# A Lecture on One Antibody Fv and an Anti-Sigma Factor Antagonist

The target is an anti-sigma factor antagonist from Candidatus Kryptonia, possibly one domain of it.

Target sequence: MAKREREKNFDVEIEEKNSVKVLNLRGYLDAYTSLKFEEVMKKLVEGGSYKLVVNMKNLSYISSAGFGVFMAFVDEVRKNGGDIKFCCLSKKIDEIFELLGFKHIFSVLNSENEAIKSFEKVRVKNVKGRKK

Starting Fv, each chain numbered sequentially: VH: DVQLQESGPSLVKPSQTLSLTCSVTGDSRNSFLWSWIRKFPGNRLEYMGYVLSDGNTKYNPSLKSRISITRDTSKNQYYLDLNSVTTEDTATYYCANLFLEYWGQGTLVTVSA VL: DIVLTQSPATLSVTPGNSVSLSCRASQSVRDFLHWYQQKSHESPRLLIKYATMLESGIPSRFSGSGSGTDFTLSINSVETEDFGMYFCQQFRSSVRTFGGGTKLEIK

Here is the predicted structure of the unmutated complex.
Amino acid sequence: MAKREREKNFDVEIEEKNSVKVLNLRGYLDAYTSLKFEEVMKKLVEGGSYKLVVNMKNLSYISSAGFGVFMAFVDEVRKNGGDIKFCCLSKKIDEIFELLGFKHIFSVLNSENEAIKSFEKVRVKNVKGRKK
Amino acid sequence: DVQLQESGPSLVKPSQTLSLTCSVTGDSRNSFLWSWIRKFPGNRLEYMGYVLSDGNTKYNPSLKSRISITRDTSKNQYYLDLNSVTTEDTATYYCANLFLEYWGQGTLVTVSA
Amino acid sequence: DIVLTQSPATLSVTPGNSVSLSCRASQSVRDFLHWYQQKSHESPRLLIKYATMLESGIPSRFSGSGSGTDFTLSINSVETEDFGMYFCQQFRSSVRTFGGGTKLEIK
Repeated sequence: MAKREREKNFDVEIEEKNSVKVLNLRGYLDAYTSLKFEEVMKKLVEGGSYKLVVNMKNLSYISSAGFGVFMAFVDEVRKNGGDIKFCCLSKKIDEIFELLGFKHIFSVLNSENEAIKSFEKVRVKNVKGRKK
Repeated sequence: DVQLQESGPSLVKPSQTLSLTCSVTGDSRNSFLWSWIRKFPGNRLEYMGYVLSDGNTKYNPSLKSRISITRDTSKNQYYLDLNSVTTEDTATYYCANLFLEYWGQGTLVTVSA
Repeated sequence: DIVLTQSPATLSVTPGNSVSLSCRASQSVRDFLHWYQQKSHESPRLLIKYATMLESGIPSRFSGSGSGTDFTLSINSVETEDFGMYFCQQFRSSVRTFGGGTKLEIK
């Protein structure tokens, strides 16, 4: 018997703050619900939204397919001068990011406000004269 | 859904390099991290390591001097090379995705003189 | 390495009866533990994620419990298609490890 309760337990709310789109995820991002989320990401990126903050405070679960949605869009977002930044990870999801090396790929910040502000900062390169 | 298919030789001589290919078709959302796992005679499973879509790898320390996992993202293929094999490397080899949700059919590789 | 010890090694059961399979970790893996079934000539099949989460498409007679170091896979009213090998797997560390397996066989 196929149960559909988990399919109804995913939602994303989008807010715009200081020209940044904040995606508030809730519930379970699994193989099925990631189809819905992929469409959301596609519309944002096609619509020219390249400064994205993913707030994971209310996300309970994420599968391989869920991570794959972010991986599918990150290159295009960065080519257009933006980024996908994460905030408010639960302890469990933070450990998954660490174990899978995602913190080398994505910026993870402690709060939504910190993540939004990170798009406003002027980047200072070679402060100590280092190259890399 | 995603489909995973292992391919390569079924027989390898001791001291040679075992080379296998994992071909991935279907759902592209699972195409960023791939693992290799093997099952020995007697049903013992061993996680061998993974490669990320950006090329970063992590290997089981027991294999780190002998193992290489690489990928060709344009072909959606992932490769296992295991150097200097012995008869103790006889096993069924599987590829799988990030959380081992999808597994290939497996391919038996026998290491024998 | 985190060692997973499964018991019993073999469990004989008459269809219709219920069973519990044990997996014990050498150190805490919290709930970063998955259960797999492998029938003869088949690939492993994910049953339970994160100790307690039933994978989509898996019959509800399967359930998982536990956290930390002690975990249980329960099968209510075993059916003939349930016979085979069962493995636990942890990924609390980046080097994932499997238990030695429990063979569930017909009595």

Every structure here is a model, and every change in binding is a computed forecast, not a laboratory result.

## Heavy-chain p.Tyr102Asn with light-chain p.Tyr50Gly

The starting Fv is the first template. What happens when CDR-H3 loses one tyrosine and CDR-L2 another?

Prediction: the candidate is expected to be a much weaker binder, so the template stays. Heavy-chain Tyr102 has no steady target contact, but light-chain Tyr50 packs against target Tyr61, Lys92 and Ile96. The candidate is not placed reliably, so its own contacts cannot be read. Glycine has no side chain to fill tyrosine's place, which may explain much of the loss, though the pair is not separated.

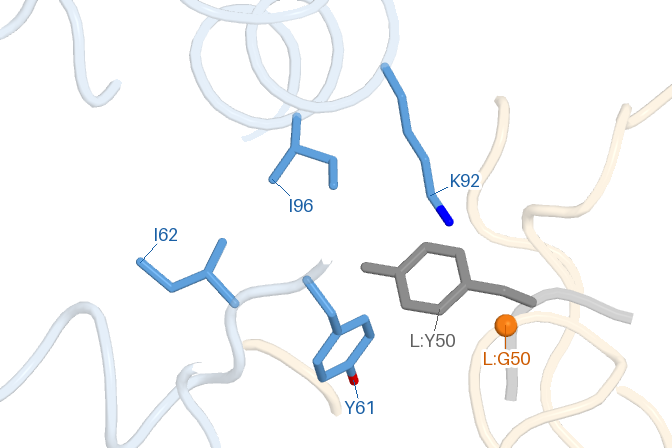
Light-chain p.Tyr50Gly, old side chain gray and new one orange, with target Tyr61, Ile62, Lys92 and Ile96 in blue. Each close-up shows one of several predicted models, with close polar atoms joined by dashes; the discussion ignores those that don't recur across predictions.

## Heavy-chain p.Phe32Arg with heavy-chain p.Leu52Ile

Can CDR-H1 trade an aromatic ring for a charge while CDR-H2 swaps one aliphatic side chain for another?

Prediction: this candidate is superior by the score and becomes the template. Phe32 packs on target Phe67, Gly68, Met71 and Phe102; Arg32 lies instead on Met71 and Ala72. Residue 52 goes from grazing Leu100 to packing on Ile105. Nearby, heavy-chain Leu33 gains Phe102, and the Tyr50 side chain hydrogen-bonds to the backbone of Leu100, while Arg29 loses its hydrogen bond to Ser34. The new apolar contacts plausibly help, but neither mutation can claim the gain.

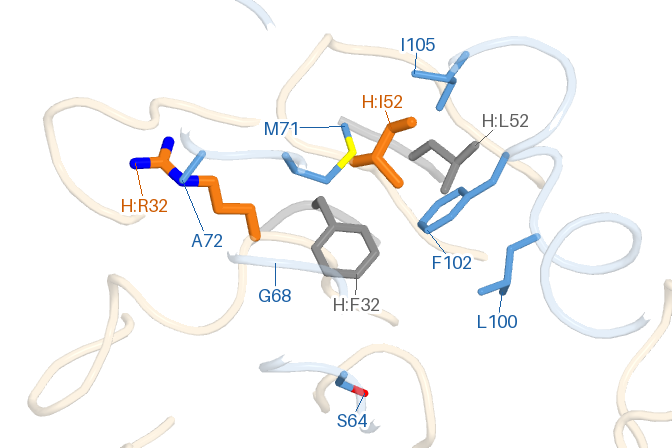
Heavy-chain p.Phe32Arg and p.Leu52Ile, with target Ser64, Gly68, Met71, Ala72, Leu100, Phe102 and Ile105.

## Heavy-chain p.Ser31Ala and p.Asn56Phe with light-chain p.Ser94Lys

What do a smaller CDR-H1 residue, a CDR-H2 aromatic and a CDR-L3 lysine do together?

Prediction: the trio is predicted to stabilize the complex, and it is carried forward as the template. Asn56 only grazes target Ile105, whereas Phe56 packs on Gly101 and His104. Ala31 gives up slight contacts, and light-chain residue 94 just brushes Leu99 before and after. The added aromatic surface is the likeliest contributor, though no candidate tests it alone.

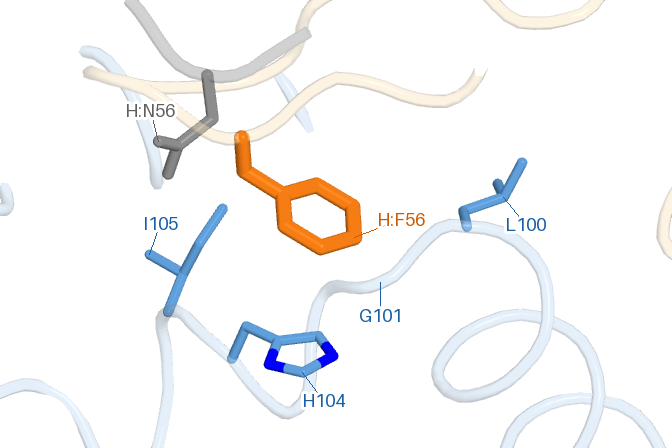
Heavy-chain p.Asn56Phe, with target Leu100, Gly101, His104 and Ile105.

## Heavy-chain p.Asn30Tyr with light-chain p.Arg92Asn

Does CDR-H1 have use for a large aromatic at position 30, while CDR-L3 gives up a charge?

Prediction: the complex is destabilized by the score, and the template is unchanged. Asn30 hydrogen-bonds to target Ser34; Tyr30 packs on Ala65 instead. Asn92 loses a slight contact with Glu95. Elsewhere, heavy-chain Phe56 no longer packs on Gly101, and the Leu98 backbone loses its hydrogen bond to Ser64. Tyrosine's bulk may disturb these neighbors, but the two mutations remain entangled.

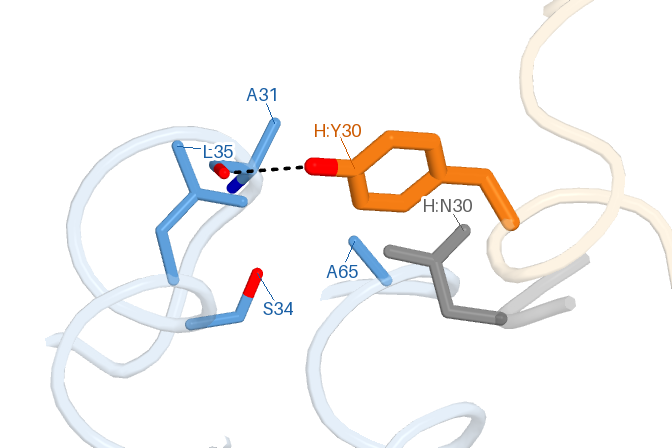
Heavy-chain p.Asn30Tyr, the old binder laid onto the new pose, with target Ala31, Ser34, Leu35 and Ala65.

## Heavy-chain p.Phe99Leu with heavy-chain p.Glu101Arg

What if CDR-H3 shortens an aromatic and reverses a charge at once?

Prediction: far inferior by the score; the template holds. Phe99 packs on target Ser63, Ser64, Phe67, Ile96 and Leu100, and its backbone hydrogen-bonds to Ser64. The Glu101 side chain hydrogen-bonds to both the backbone and side chain of Ser64. No dependable pose emerges for the candidate. Arginine's opposite charge and greater length may not suit glutamate's place, but this pair cannot prove it.

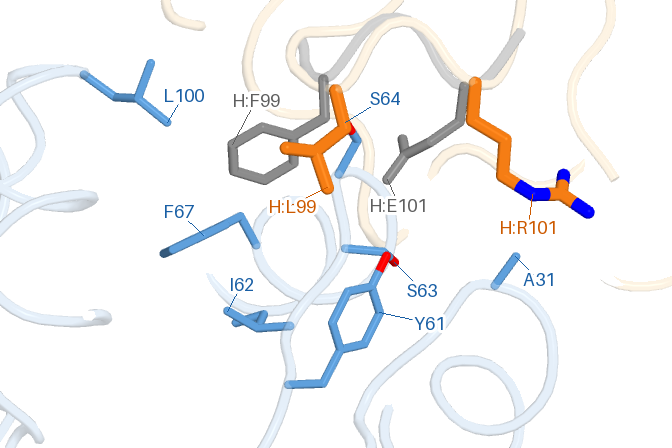
Heavy-chain p.Phe99Leu and p.Glu101Arg, the variant laid onto the earlier design's pose, with target Ala31, Tyr61, Ile62, Ser63, Ser64, Phe67 and Leu100.

## Heavy-chain p.Phe99His and p.Glu101Asp with light-chain p.Ser93Pro

Suppose residue 101 keeps its charge but shortens, residue 99 turns polar, and CDR-L3 takes a proline. What then?

Prediction: the candidate is expected to bind much more weakly, so it is not kept. The same Phe99 packing and Glu101 hydrogen bonds are at stake, while light-chain Ser93 only grazes target Leu99. Again the modelled placement is too uncertain to read. Histidine is more polar than phenylalanine and may suit the apolar neighbors less well; the other two changes could contribute.

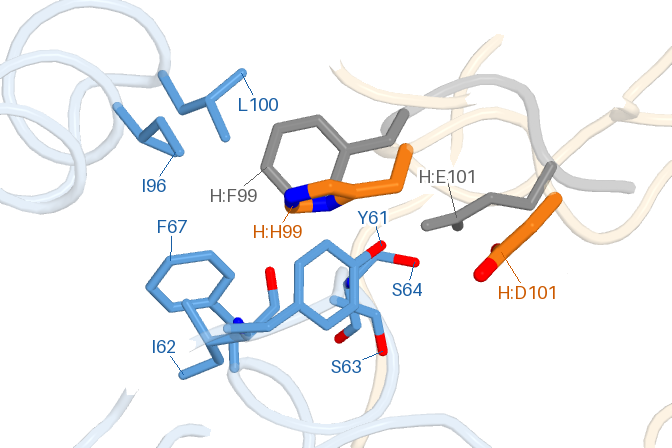
Heavy-chain p.Phe99His and p.Glu101Asp, with target Tyr61, Ile62, Ser63, Ser64, Phe67, Ile96 and Leu100.

## Heavy-chain p.Ser53Ile with light-chain p.Arg92Phe

Can two larger hydrophobic residues turn glancing contacts into firm ones?

Prediction: the mutations are predicted to destabilize the complex strongly, leaving the template in place. Ser53 in CDR-H2 grazes target Met71 and Ile105; Arg92 in CDR-L3 grazes Glu95 and Leu99. The candidate's pose is unreliable, and such slight starting contacts do not explain so large a loss.

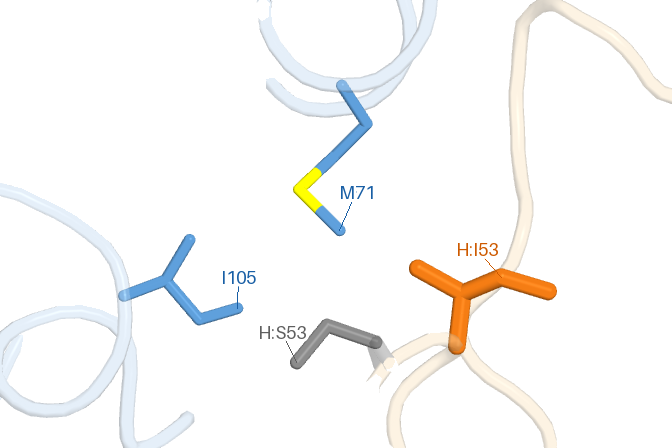
Heavy-chain p.Ser53Ile, with target Met71 and Ile105.

## Heavy-chain p.Ile52Val with light-chain p.Phe32Lys

Is a salt bridge a fair exchange for an aromatic ring in CDR-L1, with CDR-H2 trimmed slightly?

Prediction: a much weaker binder is expected, and the template survives. Light-chain Phe32 packs on target Lys92, Ile96 and Leu99. Lys32 makes a salt bridge with Glu95 but keeps only the Ile96 packing. Val52 packs on Met71, replacing Ile52's contacts with Phe102 and Ile105. The lost aromatic packing probably outweighs the new charge pair, though Val52 may share the blame.

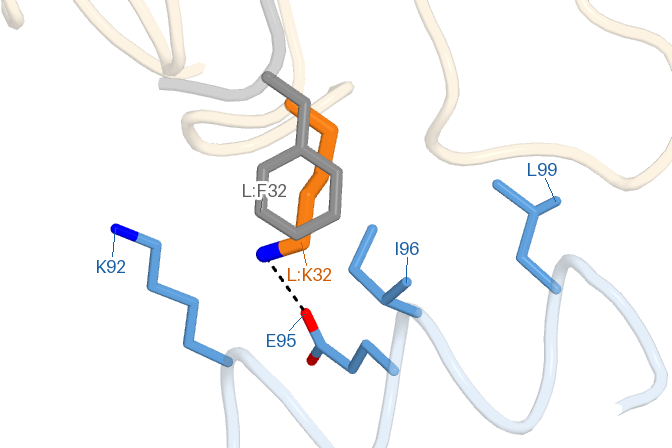
Light-chain p.Phe32Lys, with target Lys92, Glu95, Ile96 and Leu99.

## Heavy-chain p.Gly55Arg with heavy-chain p.Phe99Leu

Leucine returns at position 99, now beside a CDR-H2 arginine and with Glu101 intact. Does the company matter?

Prediction: this candidate is superior by the score and is the new template. Leu99 still packs on target Ser63 and Leu100 and keeps its backbone hydrogen bond to Ser64, but loses packing on Ser64, Phe67 and Ile96. Arg55 has no steady target contact. Heavy-chain Asn30 gains Leu35, and Glu101 now packs on Ser64. The contacts do not clearly account for the gain.

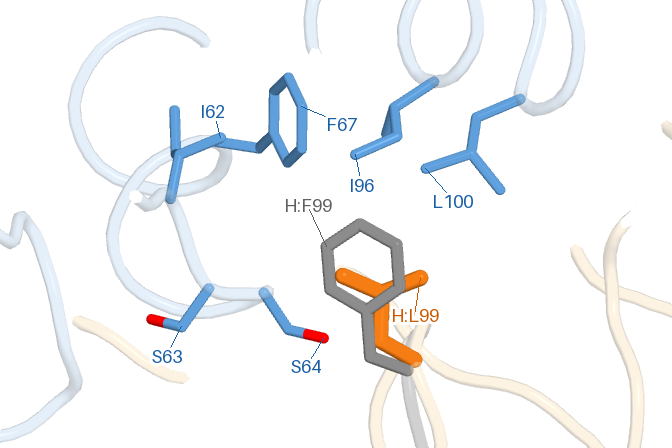
Heavy-chain p.Phe99Leu, with target Ile62, Ser63, Ser64, Phe67, Ile96 and Leu100.

## Heavy-chain p.Asn30Ser and p.Asp54Ala with light-chain p.Arg96Leu

How much side chain does position 30 need, when two peripheral charges vanish as well?

Prediction: the candidate is inferior by the score, so the template remains. Asn30 packs on target Leu35 and Ala65; Ser30 merely grazes Gly68 and Ala72. Asp54 has no steady contact to lose, and Arg96 gives up only a brush with Leu100. Serine's smaller size may cost packing, but the three mutations are not separated.

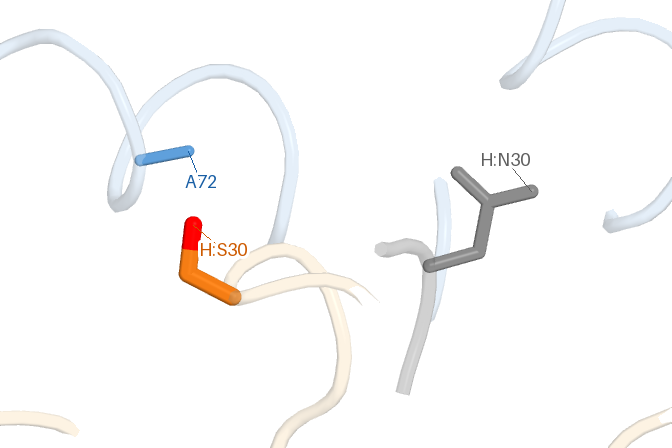
Heavy-chain p.Asn30Ser, the old binder laid onto the new pose, with target Ala72.

## Heavy-chain p.Asn30Ser with light-chain p.Arg30Asp and p.Arg92Lys

What if Ser30 returns while the light chain rearranges its charges?

Prediction: binding is expected to be about unchanged, and the template is retained. Ser30 again loses firm packing on target Leu35 and Ala65. Light-chain Arg30 has a salt bridge with Glu95; Asp30 places like charge near it. Lys92, however, forms its own salt bridge with Glu95, which may offset some of the loss.

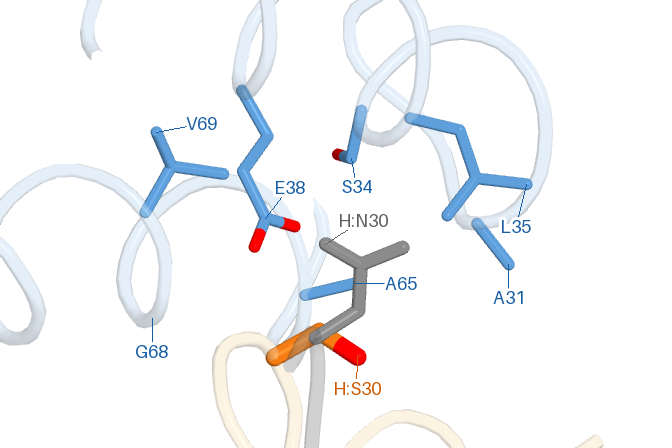
Heavy-chain p.Asn30Ser, with target Ala31, Ser34, Leu35, Glu38, Ala65, Gly68 and Val69.

## Heavy-chain p.Arg32Phe and p.Leu98His with light-chain p.Phe32Gln

Can the old CDR-H1 phenylalanine serve again, alongside polar residues in CDR-H3 and CDR-L1?

Prediction: the trio is predicted to destabilize the complex severely; the template stands. Heavy-chain Phe32 recovers packing on target Phe67, Gly68, Met71 and Phe102, and the His98 side chain hydrogen-bonds to Ser64. Yet light-chain Gln32 only grazes Glu95 and Ile96, where Phe32 packs on Lys92, Glu95, Ile96 and Leu99. The pose also shifts. Losing that aromatic surface is a plausible cause, not an isolated one.

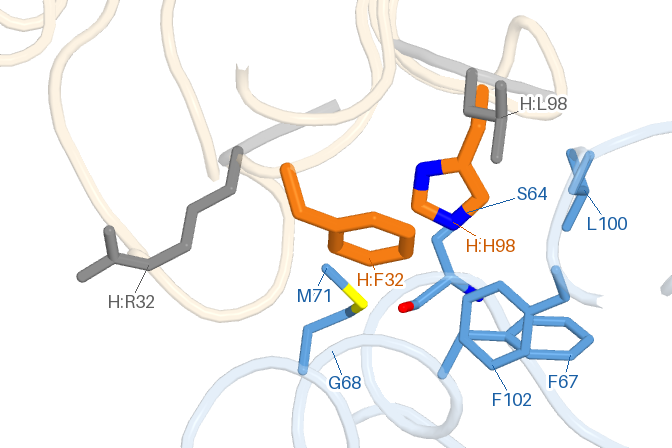
Heavy-chain p.Arg32Phe and p.Leu98His, the old binder laid onto the new pose, with target Ser64, Phe67, Gly68, Met71, Leu100 and Phe102.

## Heavy-chain p.Thr57Ala with light-chain p.Thr52Ser and p.Arg92Lys

What do three conservative mutations at the edges do?

Prediction: the score barely distinguishes candidate from template, and the template is kept. Heavy-chain residue 57 and light-chain residue 52 lack steady target contact before and after. Arg92 and Lys92 alike only graze target Glu95 and Leu99. With contacts this similar, a neutral result is unsurprising.

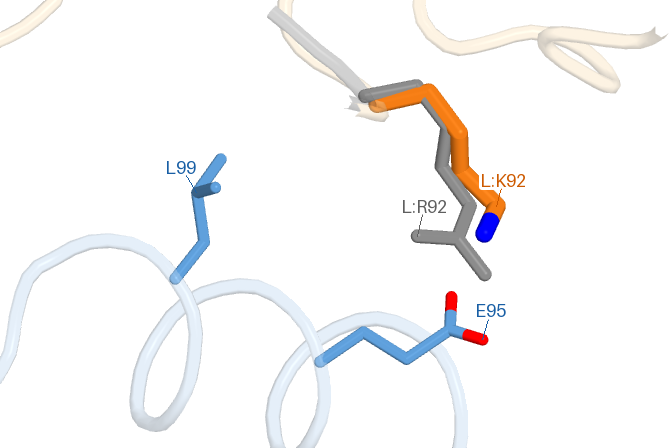
Light-chain p.Arg92Lys, with target Glu95 and Leu99.

## Heavy-chain p.Ser53Trp with heavy-chain p.Phe56Asn

Can the aromatic in CDR-H2 move from position 56 to position 53?

Prediction: a weaker binder is expected, and the template is not replaced. Trp53 packs on target Met71, Val74 and Asp75 and hydrogen-bonds to Asp75. Asn56 merely grazes Ile105, forfeiting Phe56's packing on Gly101 and His104. Heavy-chain Arg29 also loses its salt bridge with Glu39, and Asn30 its packing on Leu35. The new contacts apparently do not repay these losses.

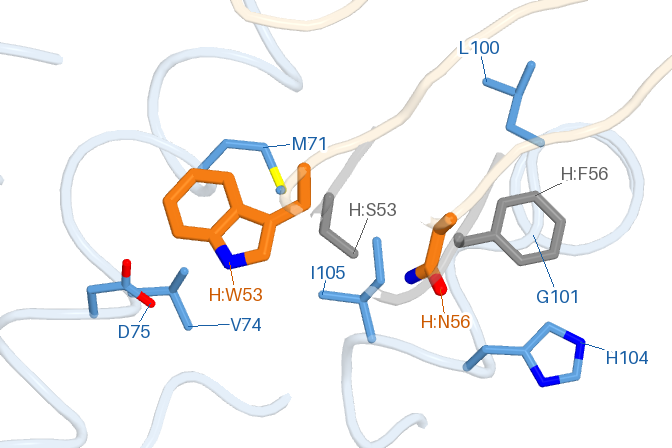
Heavy-chain p.Ser53Trp and p.Phe56Asn, with target Met71, Val74, Asp75, Leu100, Gly101, His104 and Ile105.

## The best design

The best candidate is the one that brings in heavy-chain p.Gly55Arg and p.Phe99Leu, on top of the two earlier accepted sets. It is predicted to bind far more strongly than the starting Fv.

Final Fv: VH: DVQLQESGPSLVKPSQTLSLTCSVTGDSRNARLWSWIRKFPGNRLEYMGYVISDRFTKYNPSLKSRISITRDTSKNQYYLDLNSVTTEDTATYYCANLLLEYWGQGTLVTVSA VL: DIVLTQSPATLSVTPGNSVSLSCRASQSVRDFLHWYQQKSHESPRLLIKYATMLESGIPSRFSGSGSGTDFTLSINSVETEDFGMYFCQQFRSKVRTFGGGTKLEIK

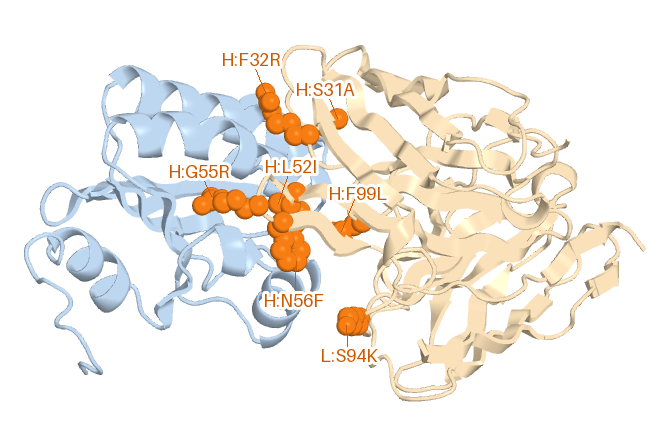
The whole final complex, target pale blue and binder pale orange, with side chains that differ from the start as orange spheres.

## What this target wants from a binder

The predictions favor an aromatic light-chain residue 32 over Lys92, Glu95, Ile96 and Leu99 of the target: lysine and glutamine both accompany large losses, though always with other mutations. They also favor keeping light-chain Tyr50, with the same caution.

On the heavy chain, Ile52 and Phe56 supply apolar surface near target Phe102, Gly101, His104 and Ile105. Arg32 belongs to a successful pair, and the return to phenylalanine comes in a failed trio. At position 30, asparagine looks safer than tyrosine; serine gives one loss and one tie.

In CDR-H3, Glu101 is best left alone, since its side chain hydrogen-bonds to Ser64 and both arginine and aspartate appear in failed candidates. Leu99 is acceptable when Glu101 stays. Bulky residues at heavy-chain position 53 are best avoided, as isoleucine and tryptophan both arrive with losses. Light-chain position 92 tolerates lysine in two neutral combinations, so it offers freedom rather than a clear route to improvement.